# Nanobody substitutions against a cytochrome c domain protein

The target is the Cytochrome C Planctomycete-type domain-containing protein of a Flavobacteriales bacterium: MRLFLFFTLSFLIIFSSCKKEEIPTPIKPSKVQETYQSIKNLLEINCINCHSASGSASFLDLTSYVSVKTYLDVNNSFIDRISSDDEFYRMPPSGDLSEEEKNRLIDWVNSGYLE

The starting nanobody and first baseline, numbered sequentially: QVQLVESGGGLVQPGGSLRLSCAASGFPPEILSRSVLGWFRQAPGQGLEAVAAIDWSYGVIYYADSVKGRFTISRDNSKNTLYLQMNSLRAEDTAVYYCAATPDPFRLSREDFQYWGQGTLVTVSS

Here is the predicted structure of the unmutated complex.
Amino acid sequence: MRLFLFFTLSFLIIFSSCKKEEIPTPIKPSKVQETYQSIKNLLEINCINCHSASGSASFLDLTSYVSVKTYLDVNNSFIDRISSDDEFYRMPPSGDLSEEEKNRLIDWVNSGYLE
Amino acid sequence: QVQLVESGGGLVQPGGSLRLSCAASGFPPEILSRSVLGWFRQAPGQGLEAVAAIDWSYGVIYYADSVKGRFTISRDNSKNTLYLQMNSLRAEDTAVYYCAATPDPFRLSREDFQYWGQGTLVTVSS
């Protein structure tokens, strides 16, 4: 093995040509599973001012998991509405959800809107 | 002159079914297309309770938790008719049922429903 020390600078090429196994790309951390508990604050900040007993759209109550699940069980449109640019369809009507907020809500719904 | 006319109420035994209809007429087509139509009910001695609603063009559905899984709201846009299929009826479903409409799909409080039918009585009793 002392022959290896004679050509340490030259052996960079040998390391490049000999059995350079591709090191597995580090496993990226899996995305955090969104749950009702993890997105509840997004609903409280963005939705329940209108979608509560005292709100302007109180017919739909979004203040509890049961009520939110009731809506999601019968409607496939939640993601379309929060992603829409149509001022007569989109939610919130102001269109003020950030892309991060939209993506977290979308991930939650697409994962089965777990509690 | 917008009109909402309910029909299909009556007496039914617990566990029974009824189908309510609401014929909508006199809406300008543009107003109806963006409206939400729905059902409210008022039991004796109680306030008005939201039951179910549907967005006319997009078909977005809203249910009260107390009726989910038992009641089905639908509409037939070709007949301008709203329906409420009521299954597994209970004594607490006894009420006058009102068809109502809001021309603003973002204002879904009782006070925002500007058009109302006359009501149809549903009695669930042995």

All structures and binding effects here are computed, not measured, and may be mistaken.

## Tyr58Phe

Where does Tyr58Phe stand relative to the baseline?

Behind it in predicted binding. In CDR2, Tyr58 hydrogen-bonds to target Asp86 and rests against target Tyr89. Phenylalanine lacks the bonding hydroxyl, which may matter in this background, but the variant cannot be placed reliably.

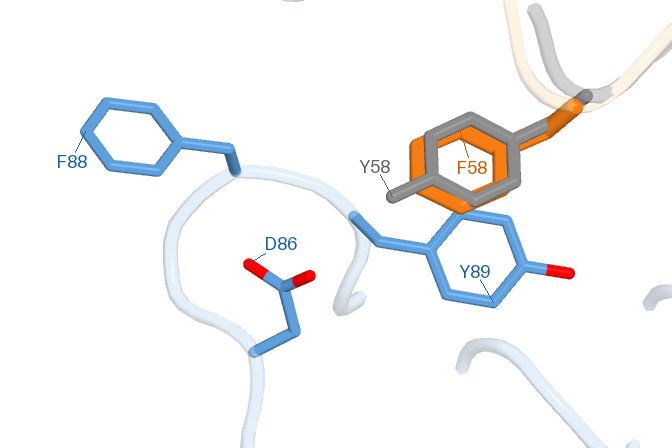
Tyr58Phe near target Asp86 and Tyr89, with the old side chain gray, the new orange and target residues blue. These views use one predicted model apiece and draw its polar contacts as dashes; the text goes by what most predictions agree on, which may be fewer bonds.

## Tyr58Phe + Gly59Asp + Phe106Tyr

Is this variant affinity-enhancing, affinity-reducing or neutral?

Strongly affinity-reducing, as modelled. Binder Gly59 only grazes target Asn75, while Phe106 in CDR3 nestles against target Glu87, Phe88, Tyr89, Met91 and Pro93. Added polarity may be unwelcome, though no dependable structure shows why.

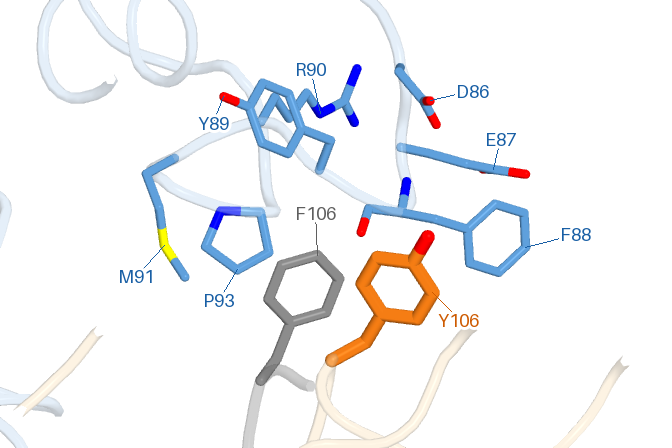
Phe106Tyr, overlaid on the baseline pose, near target Phe88, Met91 and Pro93.

## Phe106His + Arg107Gly

If we introduce this pair, should the binder improve?

No, expect a decline. Histidine makes the ring facing target Phe88 smaller and more polar. Binder Arg107 hardly reaches target Ser56, but glycine could loosen CDR3. The new contacts are uncertain.

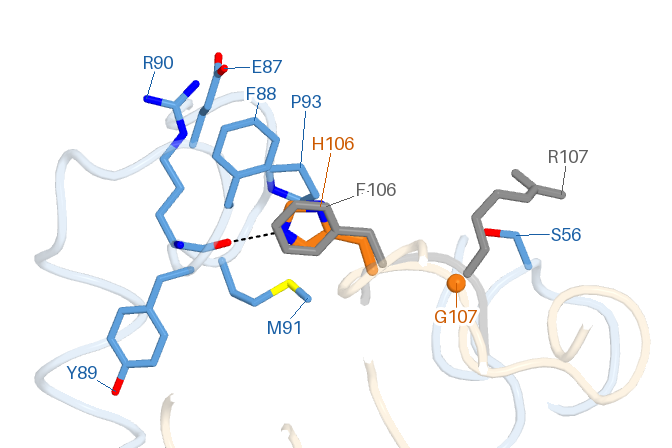
Phe106His + Arg107Gly near target Ser56, Phe88 and Pro93.

## Tyr58Phe + Tyr62Phe

Are these substitutions a help, a hindrance or neither?

A large predicted hindrance. In CDR2, Tyr62 lies against target Phe59, Leu60 and Tyr71 and hydrogen-bonds to target Arg81. Removing both hydroxyls forfeits the bonds to target Asp86 and Arg81, perhaps explaining why no convincing arrangement emerges.

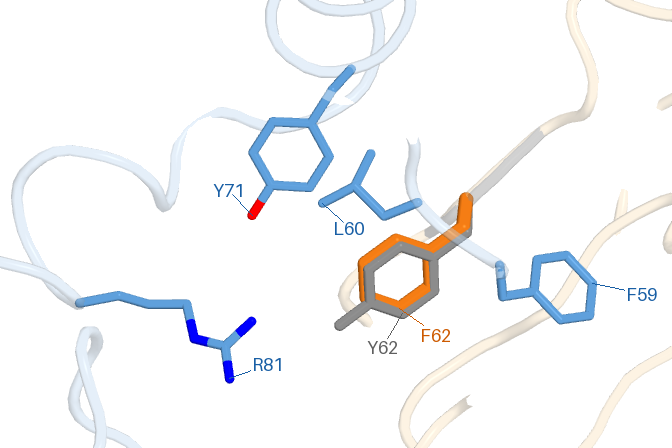
Tyr62Phe, overlaid on the baseline pose, near target Phe59, Tyr71 and Arg81.

## Val60Pro + Ile61Leu + Arg107Gly

How does this variant compare with the baseline?

It is computed to fall far behind, with its placement unresolved. In CDR2, Val60 touches target Tyr71, while Ile61 meets target Val74 and makes a backbone hydrogen bond to target Asn75. Proline might distort this stretch, but its effect is not isolated.

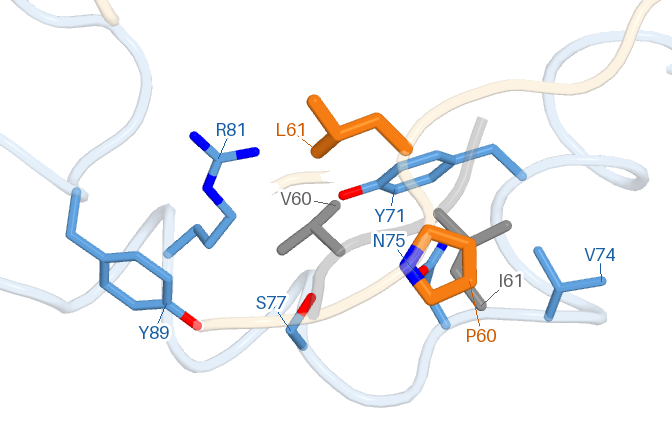
Val60Pro + Ile61Leu, overlaid on the baseline pose, near target Tyr71, Val74 and Asn75.

## Tyr62Trp

Does Tyr62Trp enhance affinity, reduce it or leave it alone?

It sharply reduces predicted affinity. The larger indole probably fits poorly where tyrosine meets target Phe59, Leu60 and Tyr71, although the modelled complex is too uncertain to confirm this.

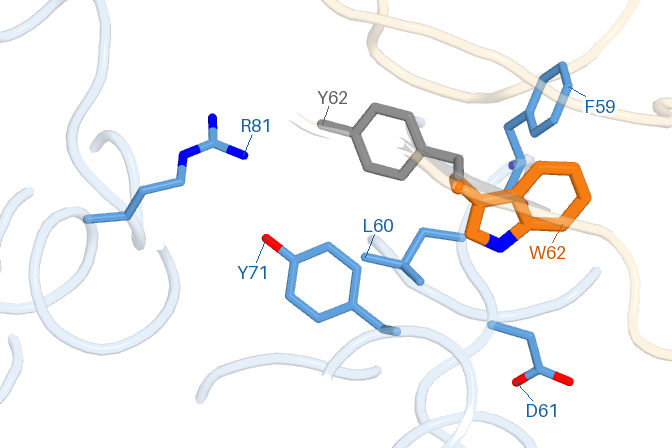
Tyr62Trp, overlaid on the baseline pose, near target Phe59, Leu60 and Tyr71.

## Leu108Phe + Ser109Thr

Should we expect this pair to improve the binder?

No, expect a steep decline. In CDR3, Leu108 pairs backbone to backbone with target Ser56 and Phe59, and Ser109 hydrogen-bonds to target Gly55, Ser56 and Ser58. Threonine's extra methyl, alone or with the new ring, may upset this network; no trustworthy pose results.

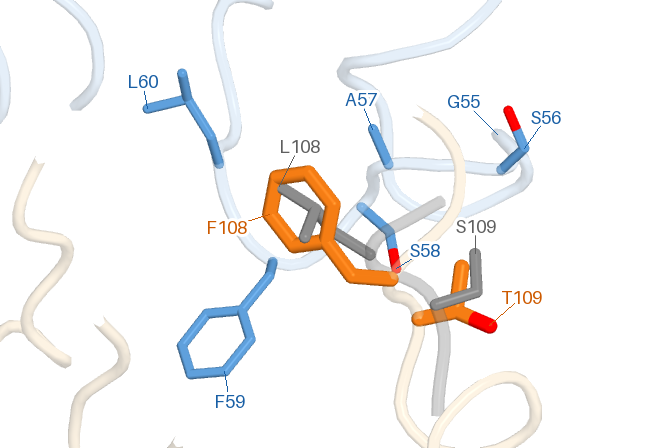
Leu108Phe + Ser109Thr beside target Gly55 through Leu60.

## Val60Leu + Arg107Asn + Leu108Gln

What is the verdict on this trio: help, hindrance or neither?

A major hindrance, by prediction. Leucine adds bulk beside target Tyr71, asparagine removes a charge, and glutamine puts a polar group where binder Leu108 touches target Ala57. Without a reliable structure, the cause stays open.

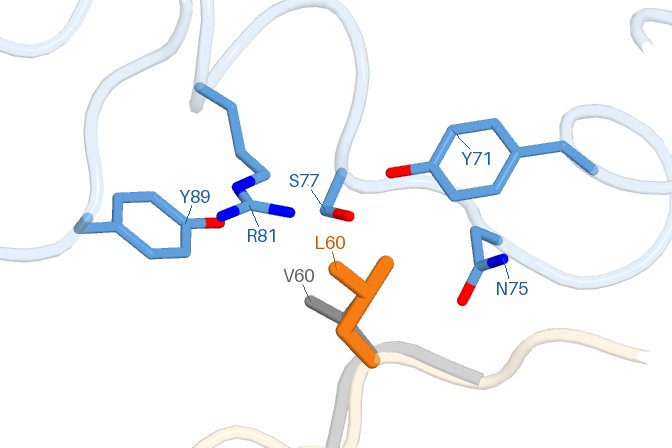
Val60Leu, overlaid on the baseline pose, near target Tyr71 and Arg81.

## Ile61Leu + Phe106His

Where does this pair stand against the baseline?

Ahead in predicted binding, and it becomes the baseline. Binder Leu61 keeps the contacts with target Val74 and Asn75. Binder His106 covers less of the target loop, retaining Phe88 and Pro93, but hydrogen-bonds to its Glu87 backbone. Neither earns sole credit. Both earlier lose alongside Arg107Gly, which casts suspicion on that glycine.

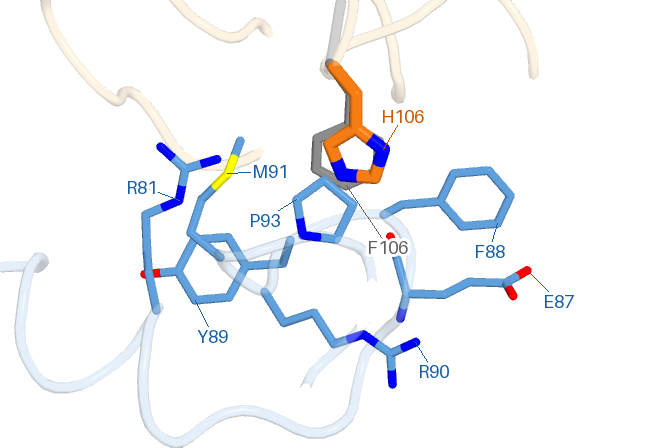
Phe106His near target Glu87, Phe88 and Pro93.

## Tyr58Phe + Val60Glu + His106Phe

Would you class this variant as affinity-enhancing, affinity-reducing or neutral?

Affinity-enhancing, as computed, and all three substitutions carry forward. Where valine merely touches target Tyr71 and Arg81, Glu60 adds a salt bridge to that arginine and hydrogen bonds to target Tyr71 and Ser77. Binder Phe58 still meets target Tyr89, and the restored Phe106 regains target Met91. The glutamate's network plausibly outweighs the hydrogen bonds lost from binder positions 58, 62 and 106, though Val60Glu is never tested alone.

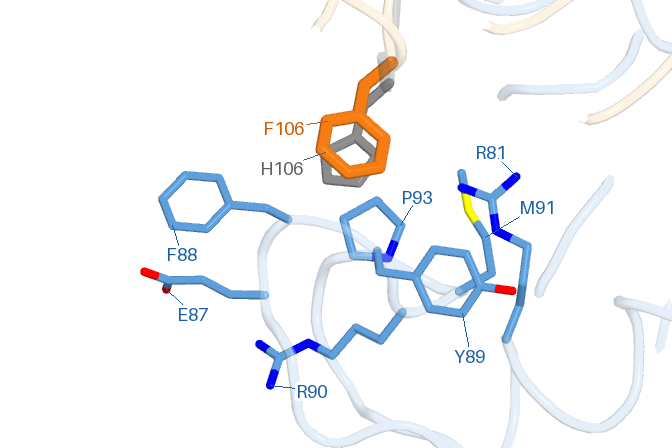
His106Phe near target Phe88, Met91 and Pro93.

## Asp112Phe

If we introduce Asp112Phe, should binding improve?

Yes, a large improvement is expected, making this the baseline. In CDR3, Asp112 scarcely contacts target Ser56, whereas phenylalanine settles against it. Binder Ser109 also gains packing there and hydrogen bonds to the backbone of target Ala57 and Ser58, suggesting that the ring helps seat CDR3.

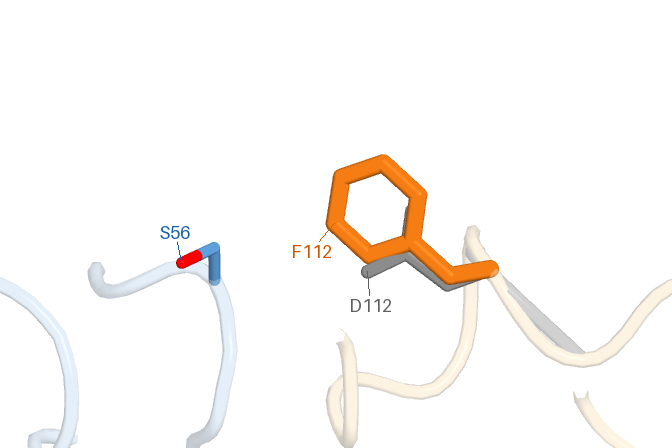
Asp112Phe beside target Ser56.

## Phe113Ile

Does Phe113Ile help, hinder or do neither?

It hinders predicted binding greatly. In CDR3, Phe113 leans on target Phe59, while isoleucine holds no lasting target contact, probably because it lacks the ring's reach. Other contacts shift, with binder Leu61 losing target Val74.

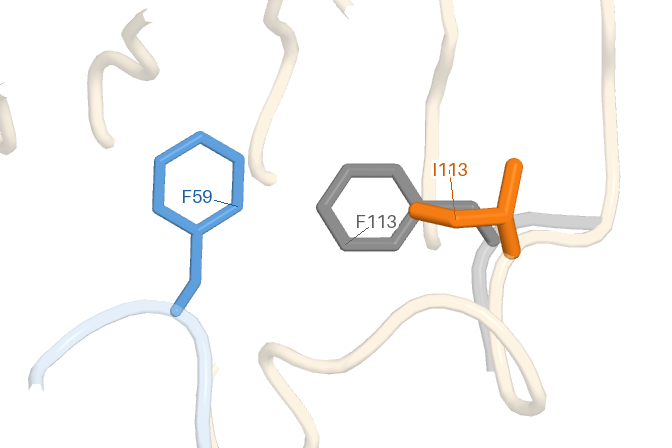
Phe113Ile beside target Phe59.

## Glu60Lys

Where does Glu60Lys land relative to the baseline?

Far behind in the predictions, with no settled binding mode. Lysine replaces the salt-bridging acid with a positive charge, which likely repels target Arg81.

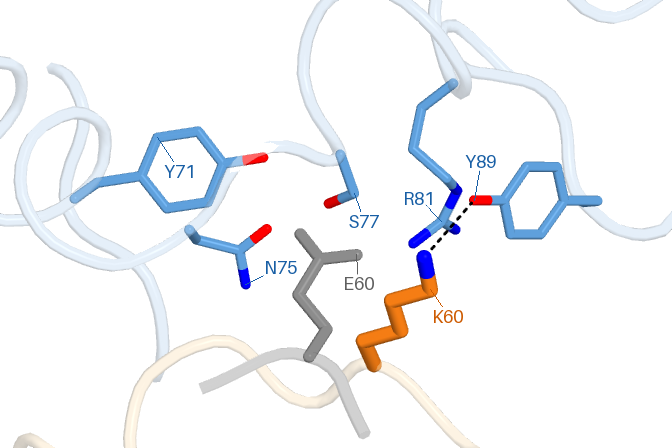
Glu60Lys near target Tyr71, Ser77 and Arg81.

## Leu61Phe + Tyr62Trp + Leu108Gln

Does this combination raise affinity, lower it or neither?

It lowers modelled affinity greatly. Binder Phe61 keeps leucine's contacts. Trp62 gains a hydrogen bond to the backbone of target Phe59 but loses target Leu60 and Tyr71, while binder Gln108 gives up target Ala57 and the backbone pairing with Phe59. Losses at either position could contribute.

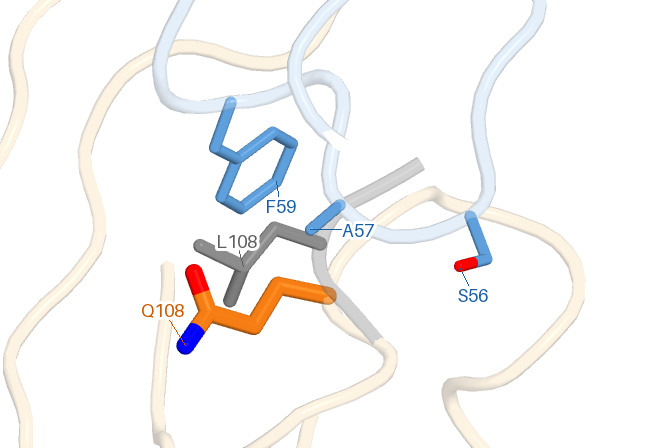
Leu108Gln near target Ser56, Ala57 and Phe59.

## Tyr62Glu + Phe106Glu

Should these glutamates improve the binder?

No, expect a severe decline. Both replace rings lying on largely hydrophobic target patches, around Phe59 and Phe88 respectively. Burying charge there is probably costly, though the new geometry is undetermined.

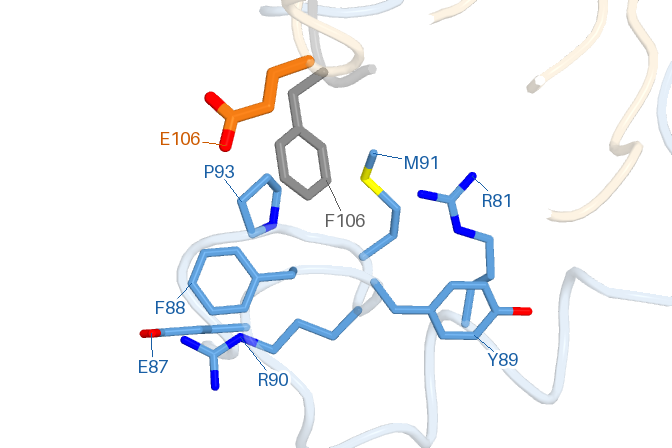
Phe106Glu, overlaid on the baseline pose, near target Phe88, Met91 and Pro93.

## Leu108Tyr

Is Leu108Tyr a help, a hindrance or neither?

Neither, really: predicted binding is about level, so the baseline stays. Tyrosine keeps target Ser56 and Ala57 and adds packing against His51 and Phe59, but loses the backbone bond to the latter. Binder Leu61 and Asp65 also shed contacts, so gains and losses may cancel.

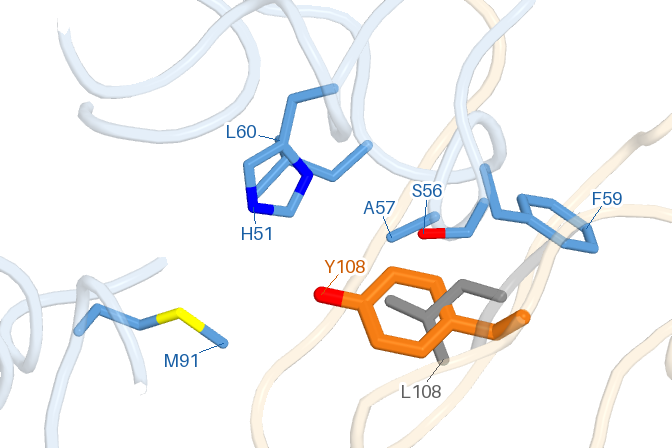
Leu108Tyr near target His51, Ala57 and Phe59.

## What the target wants

The best design carries Tyr58Phe + Val60Glu + Ile61Leu + Asp112Phe and is predicted to bind far better than the start, with a confidently modelled interface: QVQLVESGGGLVQPGGSLRLSCAASGFPPEILSRSVLGWFRQAPGQGLEAVAAIDWSFGELYYADSVKGRFTISRDNSKNTLYLQMNSLRAEDTAVYYCAATPDPFRLSREFFQYWGQGTLVTVSS

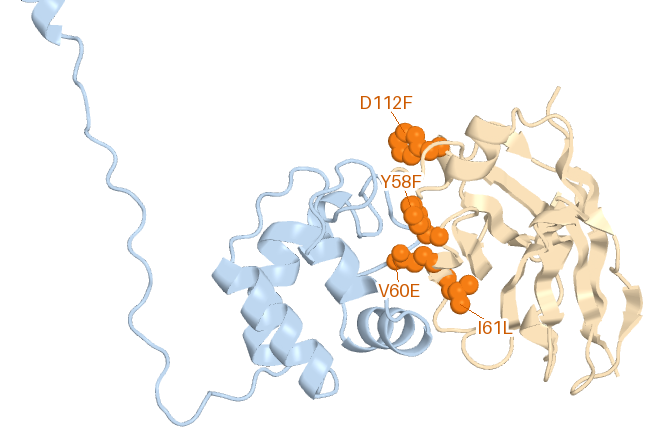
The final complex, with the target pale blue, the binder pale orange and substituted side chains as orange spheres.

The predictions favor a binder with rings at four sites: Tyr62 and Phe113 around target Phe59, Phe112 against target Ser56, and phenylalanine (or possibly histidine) at 106 against target Phe88 and Pro93. They also favor an acid at binder position 60 facing target Arg81, and a small Ser109 bonding to the target's Gly55 to Ser58 loop. Binder position 108 accepts leucine or tyrosine. Binder Leu61 covers target Val74, while the untested framework residues Asp65 and Lys68 make polar contacts along the same helix.

The predictions disfavor lysine at binder position 60, isoleucine at 113 and tryptophan at 62, and Phe58 fares poorly when introduced alone. Other replacements of Tyr62, glutamate at 106, glycine at 107 and glutamine at 108 appear only in losing combinations, so the case for avoiding them is less direct.